Reshaping a minibinder for 5-formyltetrahydrofolate cyclo-ligase

A tryptophan, with its broad aromatic ring, sits beside a helical stretch rich in glycine and alanine on the target, 5-formyltetrahydrofolate cyclo-ligase from Lactobacillaceae. The binder is a 67-residue miniprotein with two helices. All structures and outcomes here are computed, and none is measured in an experiment.

Target sequence: MTYTKRDARQRQIATLRVMPLAQRIAETKTLWQQLTTLPVWRSARTIATTISGDFEVDTSGVIAAAQQAGKSVLVPRTLPHRQLAFLPFTTMNALVRSKFGILEPPYDPALVNNQPDLMIVPGLAYTQQSRSRLGFGGGYYDRFLTHFVGTTVALALSVQIRPEDDWPRDTFDVPLQHIITTKH

Starting binder: MTEKERKIKEATDEYKYKRRIIIKLLLGHIIVGNLSGERERKARRYYGGYLKQLKKNYIKELKEILK

Modelled complex:
């Protein structure tokens, strides 16, 4: 029997769709509070995050916390060959959807900053001990993280924390530095 | 589905999606900042401005499709 990353993604999408709303809201608020207490958050001047889609934790509180603390917010834009460029958060009217359904800023090479101090890394699932991430299948963050030297953090709902053997791993996957979760 | 119907559906879906995100950003700000009183009203005016502009752009787009 062969259980693939594709199988694991399909399971996680289904699990996230049926997560009780009240539980999701309560956990999300706790995750935002835990993030803002980290020393790596407090010292960061630049924060990279997605404008979250349906299958990731709500990042609106991350954006809000960064703005209220006077930090710069960067959001990703997809480029050819599975590359990412991070650009300043801009008005919602200027954003367009990528082929993956994520809102993207207009591309301006003069404004690209691919070295934020702290990056919120999206995913469908995470492991606590190995700090592995199950991504959405496009490979964009997997490629980007091989060269990223700043701090990486994931915000994980309880249903996103999985056993260490829950999906097959690539030996070259880059572990995240921090997995924030309400699950202990 | 006609070309006009397809364009209307696409414009409406995009409008609804962006509206939901703006509302999420407002609520995130209120929750994270524990905003009340004048600070909450200020946040609501700020994001309310984006909502008004989004609706205005959407109505303009619908009028152009229906020309």
């Amino acid at each position: 029997m062969t259980y693939t990353k594709r199988d694991a993604r399909q399971r996680q999408i289904a699990t996230l769709r049926v997560m009780p709303l009240a539980q999701r809201i309560a956990e999300t608020k706790t995750l935002w509070q835990q993030l803002t207490t980290l020393p790596v958050w407090r010292s960061a001047r630049t924060i990279a995050t997605t404008i979250s889609g349906d299958f990731e934790v709500d990042t609106s509180g991350v954006i809000a916390a960064a703005q209220q603390a006077g930090k710069s917010v960067l959001v990703p834009r997809t480029l050819p060959h599975r590359q990412l460029a991070f650009l300043p958060f801009t008005t919602m009217n200027a954003l367009v959807r990528s082929k993956f359904g994520i809102l993207e800023p207009p591309y301006d090479p003069a404004l690209v900053n691919n070295q934020p101090d702290l990056m919120i890394v999206p995913g469908l699932a995470y492991t606590q001990q190995s700090r592995s991430r199950l991504g959405f299948g496009g490979g964009y963050y997997d490629r980007f993280l091989t060269h990223f030297v700043g701090t990486t953090v994931a915000l994980a709902l309880s249903v996103q924390i999985r056993p260490e053997d829950d999906w097959p791993r690539d030996t070259f996957d880059v572990p995240l530095q921090h997995i924030i979760t309400t699950k202990h | 589905m006609t070309e006009k119907e397809r364009k209307i559906k696409e414009a409406t879906d995009e409008y609804k999606y962006k509206r939901r995100i703006i509302i999420k950003l407002l609520l995130g700000h209120i929750i994270v900042g524990n905003l009340s009183g004048e600070r909450e009203r200020k946040a609501r005016r700020y994001y309310g401005g984006y909502l008004k502009q989004l609706k205005k752009n959407y109505i303009k787009e619908l009028k152009e499709i229906l020309k």

The binder's first helix runs along the site, from salt bridges with target R97 and D54, past target M92, to target W32 and Q68. Its second helix touches target T91. Each step mutates the template, meaning the best design so far.

Problem: What does Y17F/G28A, in the first helix, do to the starting binder?

Solution: Predicted affinity increases greatly, and both mutations enter the template. Binder F17 lies against target R97 and L103, as the tyrosine does. Where binder G28 only grazes the surface, alanine rests on target W32 and S60, and binder G33 gains a backbone hydrogen bond to target Q68. The added methyl may fill a gap and steady the helix, but neither mutation is tested alone.

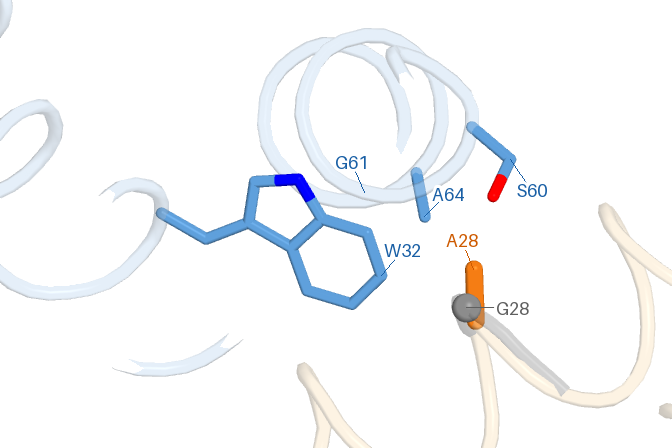
G28A near target W32, S60, G61 and A64, with the old residue in gray, the new in orange and the target's in blue. The close-ups each come from a single predicted structure, whose polar contacts are dashed; the text counts only contacts that most of the models share.

Problem: How does K18M/V32A, also in the first helix, fare?

Solution: Predicted affinity decreases sharply, and the template stays. Binder K18 hydrogen-bonds to the backbone of target L95 and leans on L103, while binder V32 covers target W32, G61, A64 and A65. The variant cannot be placed reliably. Methionine lacks lysine's amino group and alanine covers less surface, so either could be responsible.

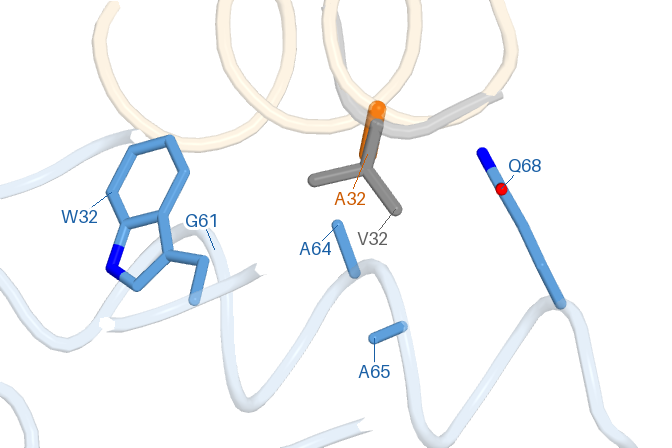
V32A laid onto the template's pose, near target W32, G61, A64 and A65.

Problem: What follows from G33Y, at the end of the first helix?

Solution: There is a large decrease in predicted affinity, and glycine stays. Binder G33 makes a backbone hydrogen bond to target Q68, whereas the variant has no dependable bound arrangement. Glycine may allow a backbone turn or close approach that a bulky residue cannot manage.

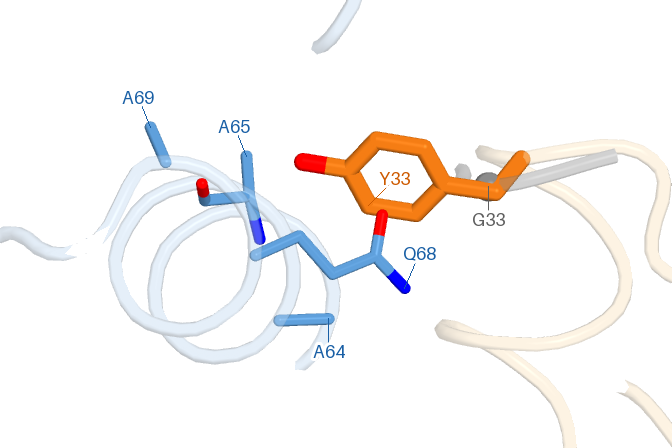
G33Y laid onto the template's pose, near target A64, A65, Q68 and A69.

Problem: What is the effect of Y50Q, in the second helix?

Solution: Predicted affinity increases greatly, and Q50 joins the template. Glutamine keeps tyrosine's contact with target T91 and adds a backbone hydrogen bond with target N93. Binder L54 now meets N93 too, and binder K18 both touches target M92 and bonds to its backbone. The slimmer, polar side chain probably lets both helices settle against this patch.

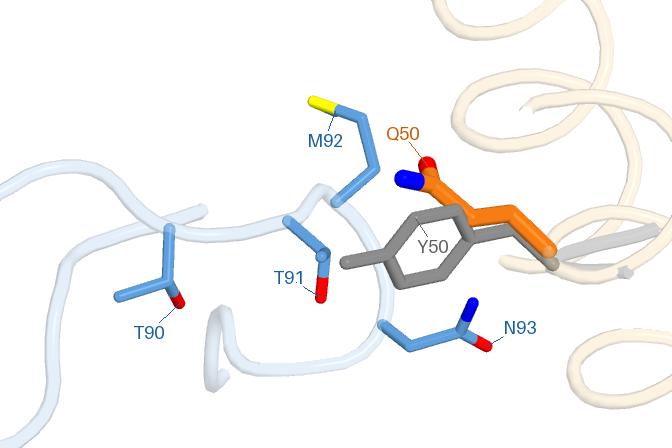
Y50Q with target T90, T91, M92 and N93.

Problem: What if Q50E puts a charge at that position?

Solution: Predicted affinity is about the same, so Q50 remains. Glutamate, similar in shape, preserves the contacts with target T91 and N93 and adds a hydrogen bond to N93. Binder Q53 also reaches N93, while binder L25 leaves target F89. The charge appears tolerated.

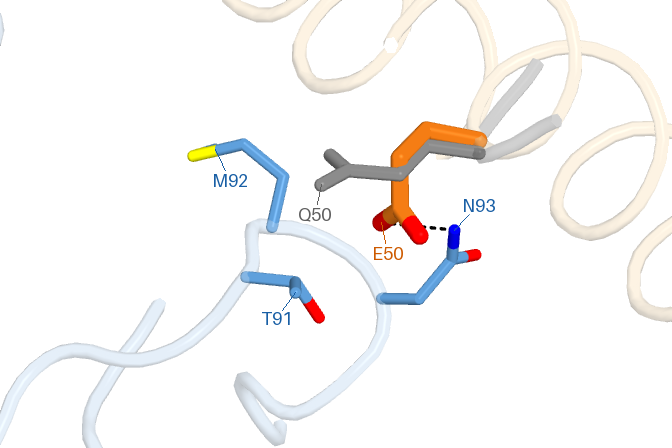
Q50E with target T91, M92 and N93.

Problem: How does G33L/Q50G, with a mutation in each helix, compare?

Solution: Predicted affinity decreases steeply, and neither is kept. Binder L33 lies against target A64 and Q68 but lacks glycine's backbone bond to Q68. Binder G50 gives up target T91 and only brushes N93, and binder K18 loses target M92. Both sites shed hydrogen bonds, so either mutation may contribute.

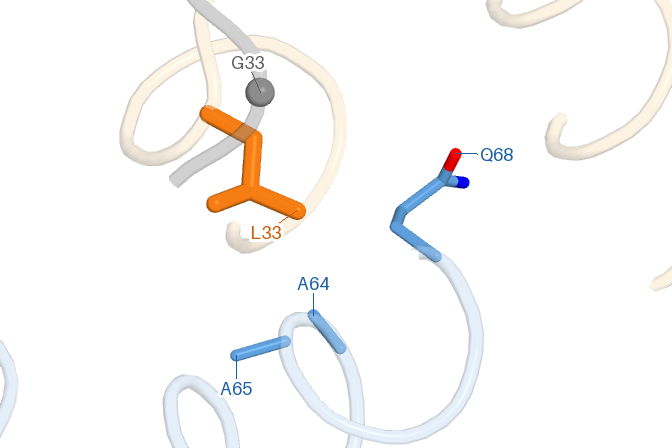
G33L with target A64, A65 and Q68.

Problem: What comes of F17V/V32L, which shrinks one first-helix side chain and enlarges another?

Solution: Predicted affinity hardly moves, and the template stands. Binder V17 retains little of phenylalanine's contact with target L103. Binder L32 reaches target W32 and G61 as well as A65, valine's partner in this template. The mutations may each be neutral, or they may cancel.

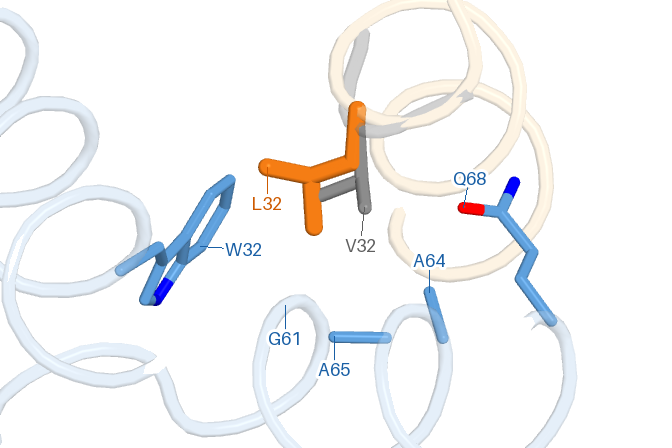
V32L with target W32, G61, A64, A65 and Q68.

Problem: What does I31F do near the end of the first helix?

Solution: It leaves predicted affinity roughly level and is not adopted. Binder I31 touches target K29, and phenylalanine extends to target W32 and Q33, while binder L25 loses target F89. The ring seems to fit, but the broader contact brings no net benefit.

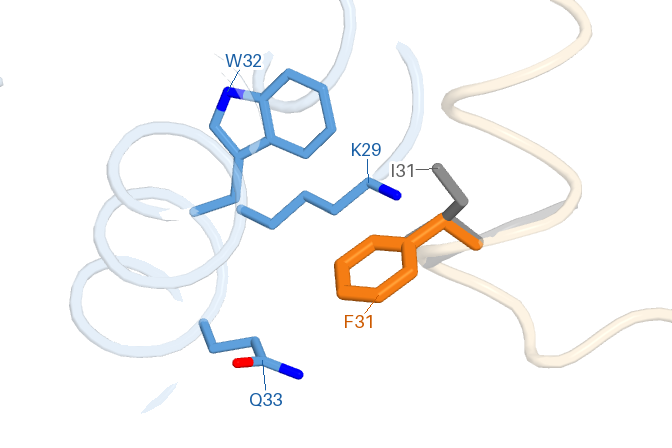
I31F with target K29, W32 and Q33.

Problem: How does L35F, in the loop between the binder's helices, turn out?

Solution: Predicted affinity decreases, so leucine stays. Binder L35 only skims target Q68, and phenylalanine finds no lasting partner. Elsewhere, binder K18 and H29 lose packing against target L95 and Q68 respectively, though other contacts form. These mixed shifts do not clearly explain the decrease.

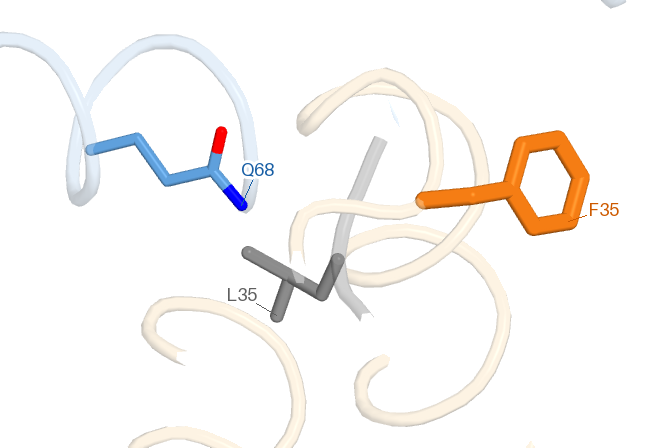
L35F beside target Q68.

Problem: What happens when A28H/V32L enlarges two residues a helical turn apart?

Solution: Predicted affinity is little changed, and the template is retained. Binder H28 keeps alanine's contacts with target W32 and S60, adds G61 and A64, and hydrogen-bonds to S60. Binder L32 meets target A64 as well as A65. There is evidently room, although the loss of binder G33's bond to target Q68 may offset the gains.

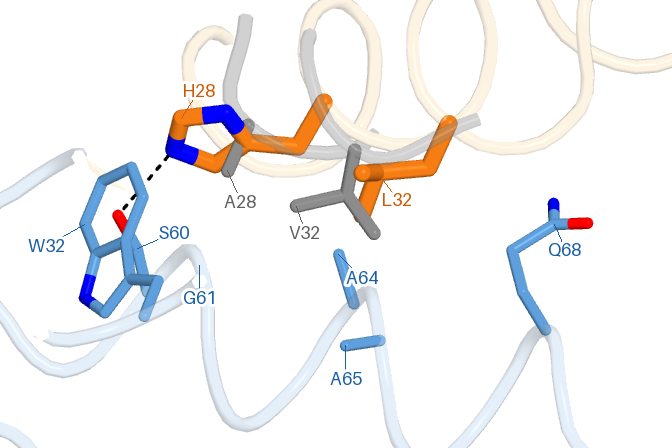
A28H/V32L with target W32, S60, G61, A64, A65 and Q68.

Problem: Where does N57K, in the second helix, lead?

Solution: Predicted affinity holds about steady, and N57 remains. The asparagine hydrogen-bonds to target N93, which lysine scarcely reaches, and binder K18 loses its bond to the backbone of target M92. Neither bond appears essential.

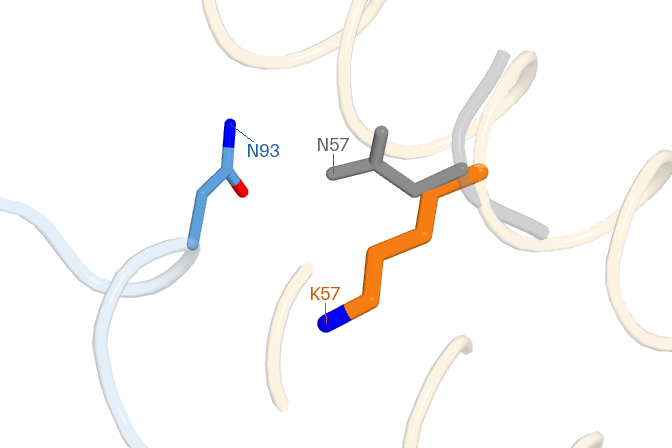
N57K beside target N93.

Problem: What is the result of L25W, in the middle of the binding face?

Solution: Predicted affinity decreases greatly, and the mutation is dropped. Binder L25 nestles among target S60, I63 and F89, but the variant's placement is too uncertain to assign contacts. Tryptophan is probably too large for this mostly nonpolar recess.

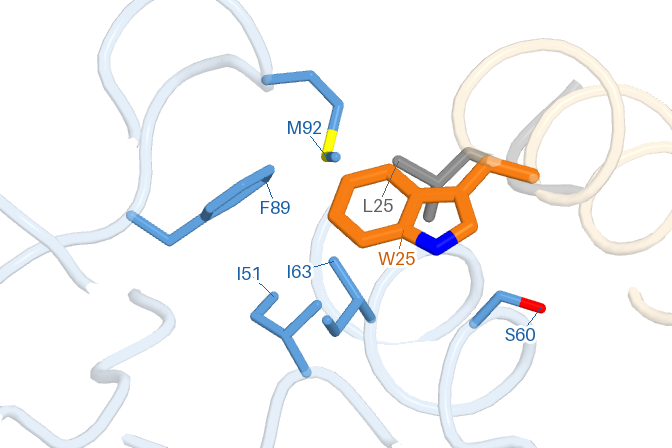
L25W laid onto the template's pose, near target I51, S60, I63, F89 and M92.

Problem: How does the second helix respond to Y47A/Q50V?

Solution: Predicted affinity decreases, leaving the template as it is. Binder Y47 has only a glancing contact with target Q67, and alanine has no steady partner. Binder V50 keeps the backbone bond with target N93 but loses T91. The short, branched valine is the likelier cause, though this step does not isolate it.

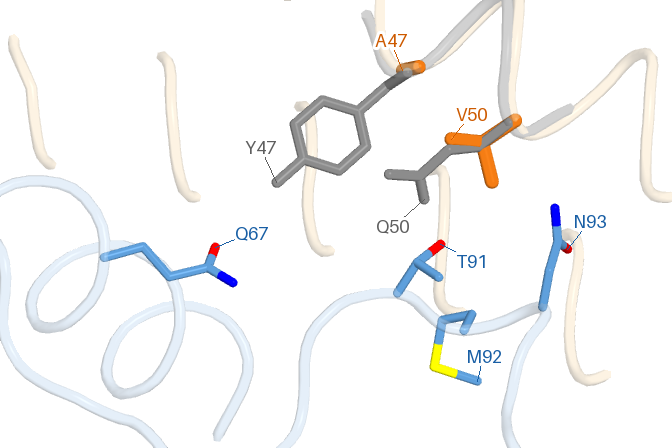
Y47A/Q50V with target Q67, T91, M92 and N93.

Problem: What if E14D shortens an acidic side chain in the first helix?

Solution: No real change in predicted affinity follows, and E14 stays. Aspartate keeps the salt bridge to target R97 but loses glutamate's packing against R97 and L103, while binder E10 comes to touch R97. Charge may matter more than length here.

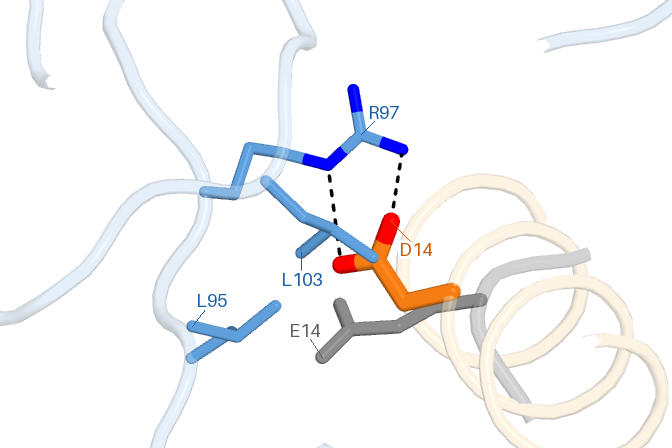
E14D with target L95, R97 and L103.

Problem: What does A28N/G33L bring to the first helix?

Solution: Predicted affinity decreases sharply, and both are discarded. Binder N28 still touches target W32 and trades alanine's packing against S60 for a hydrogen bond. Binder L33 lies against target A64 and Q68, but the backbone bonds from binder positions 29 and 33 to Q68 vanish. The other replacements of G33 cast suspicion on leucine, without clearing asparagine.

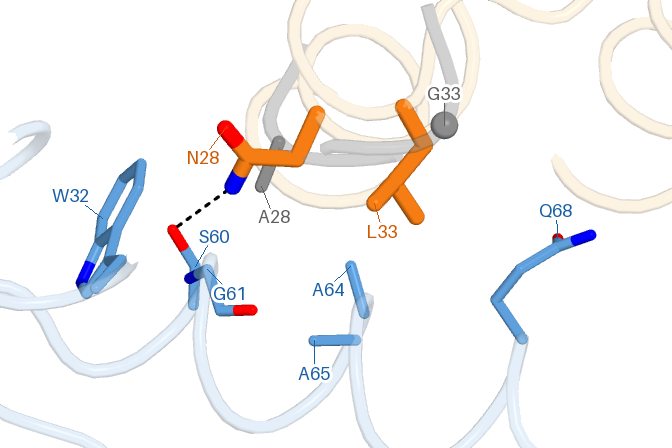
A28N/G33L with target W32, S60, G61, A64, A65 and Q68.

Problem: How does the first-helix pair E14G/L25Y perform?

Solution: A large decrease in predicted affinity leaves the template unchanged. Binder G14 cannot form glutamate's salt bridge with target R97. Binder Y25 keeps leucine's partners and adds target M92, but binder K18 loses packing against target M92 and L95, and binder I21 leaves target I51. Crowding by the ring, the lost charge and a more flexible helix could all contribute.

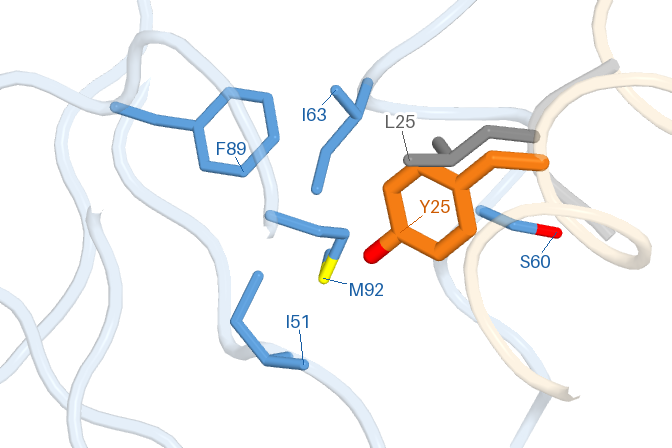
L25Y with target I51, S60, I63, F89 and M92.

Problem: What does Y47S do in the second helix?

Solution: Predicted affinity stays much the same, and the template keeps Y47. Tyrosine's faint contact with target Q67 disappears, and serine finds no steady replacement. The ring seems dispensable, which supports Q50V as the cause of the decrease with Y47A/Q50V.

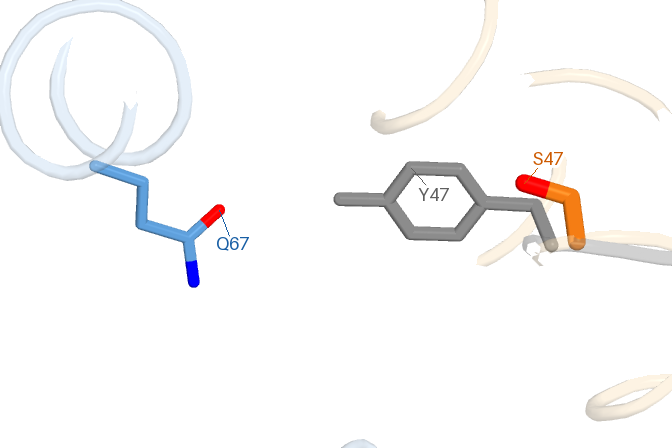
Y47S beside target Q67.

Problem: What is the outcome of K18I/A28Q, in the first helix?

Solution: Predicted affinity decreases greatly, and neither is carried forward. In the template, binder K18 bonds to the backbone of target M92 and L95, and binder A28 sits against target W32 and S60. No trustworthy complex emerges for the variant. Isoleucine cannot make lysine's side-chain bonds, echoing K18M, but glutamine may also fit poorly.

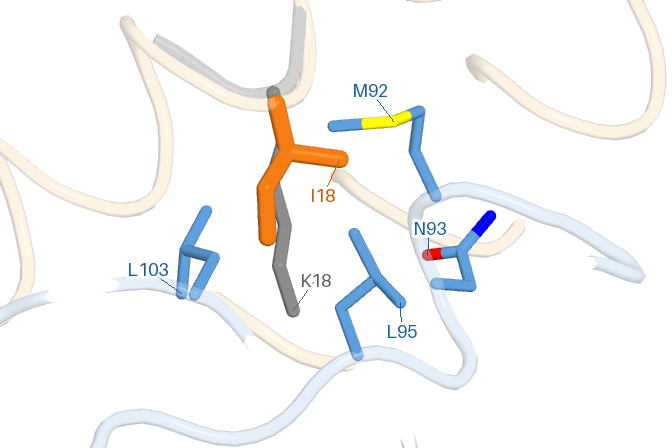
K18I laid onto the template's pose, near target M92, N93, L95 and L103.

The best design overall carries Y17F/G28A/Y50Q, with a large increase in predicted affinity over the start and a confidently modelled interface.

Final binder: MTEKERKIKEATDEYKFKRRIIIKLLLAHIIVGNLSGERERKARRYYGGQLKQLKKNYIKELKEILK

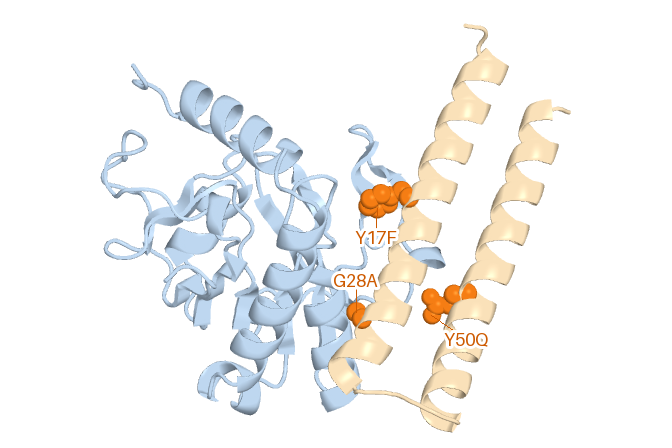
The whole final complex, with the target in pale blue, the binder in pale orange and the side chains that differ from the start as orange spheres.

Against this target, the predictions favor a first helix with a nonpolar middle and polar contacts on either side. Binder I21 and I22 cover target M92, and leucine at binder position 25 suits the recess by target I63 and F89. Alanine at binder position 28 fits against target W32 and S60, though its benefit is seen only together with F17, and histidine is tolerated alongside L32. Binder positions 31 and 32 accept somewhat larger nonpolar side chains without a clear gain.

Among the polar contacts, the predictions favor an acid at binder position 14 for target R97, lysine at 18 for the backbone of target M92 and L95, and glycine at 33 for target Q68, which binder H29 also engages. The case for the acid and the lysine rests partly or wholly on paired mutations. On the second helix, glutamine or glutamate at position 50 suits target T91 and N93, while binder positions 47 and 57 are more forgiving. The predictions argue against aromatic rings at binder positions 25, 35 and 50, bulky replacements for G33 and, less certainly, removing K18 or placing valine or glycine at 50.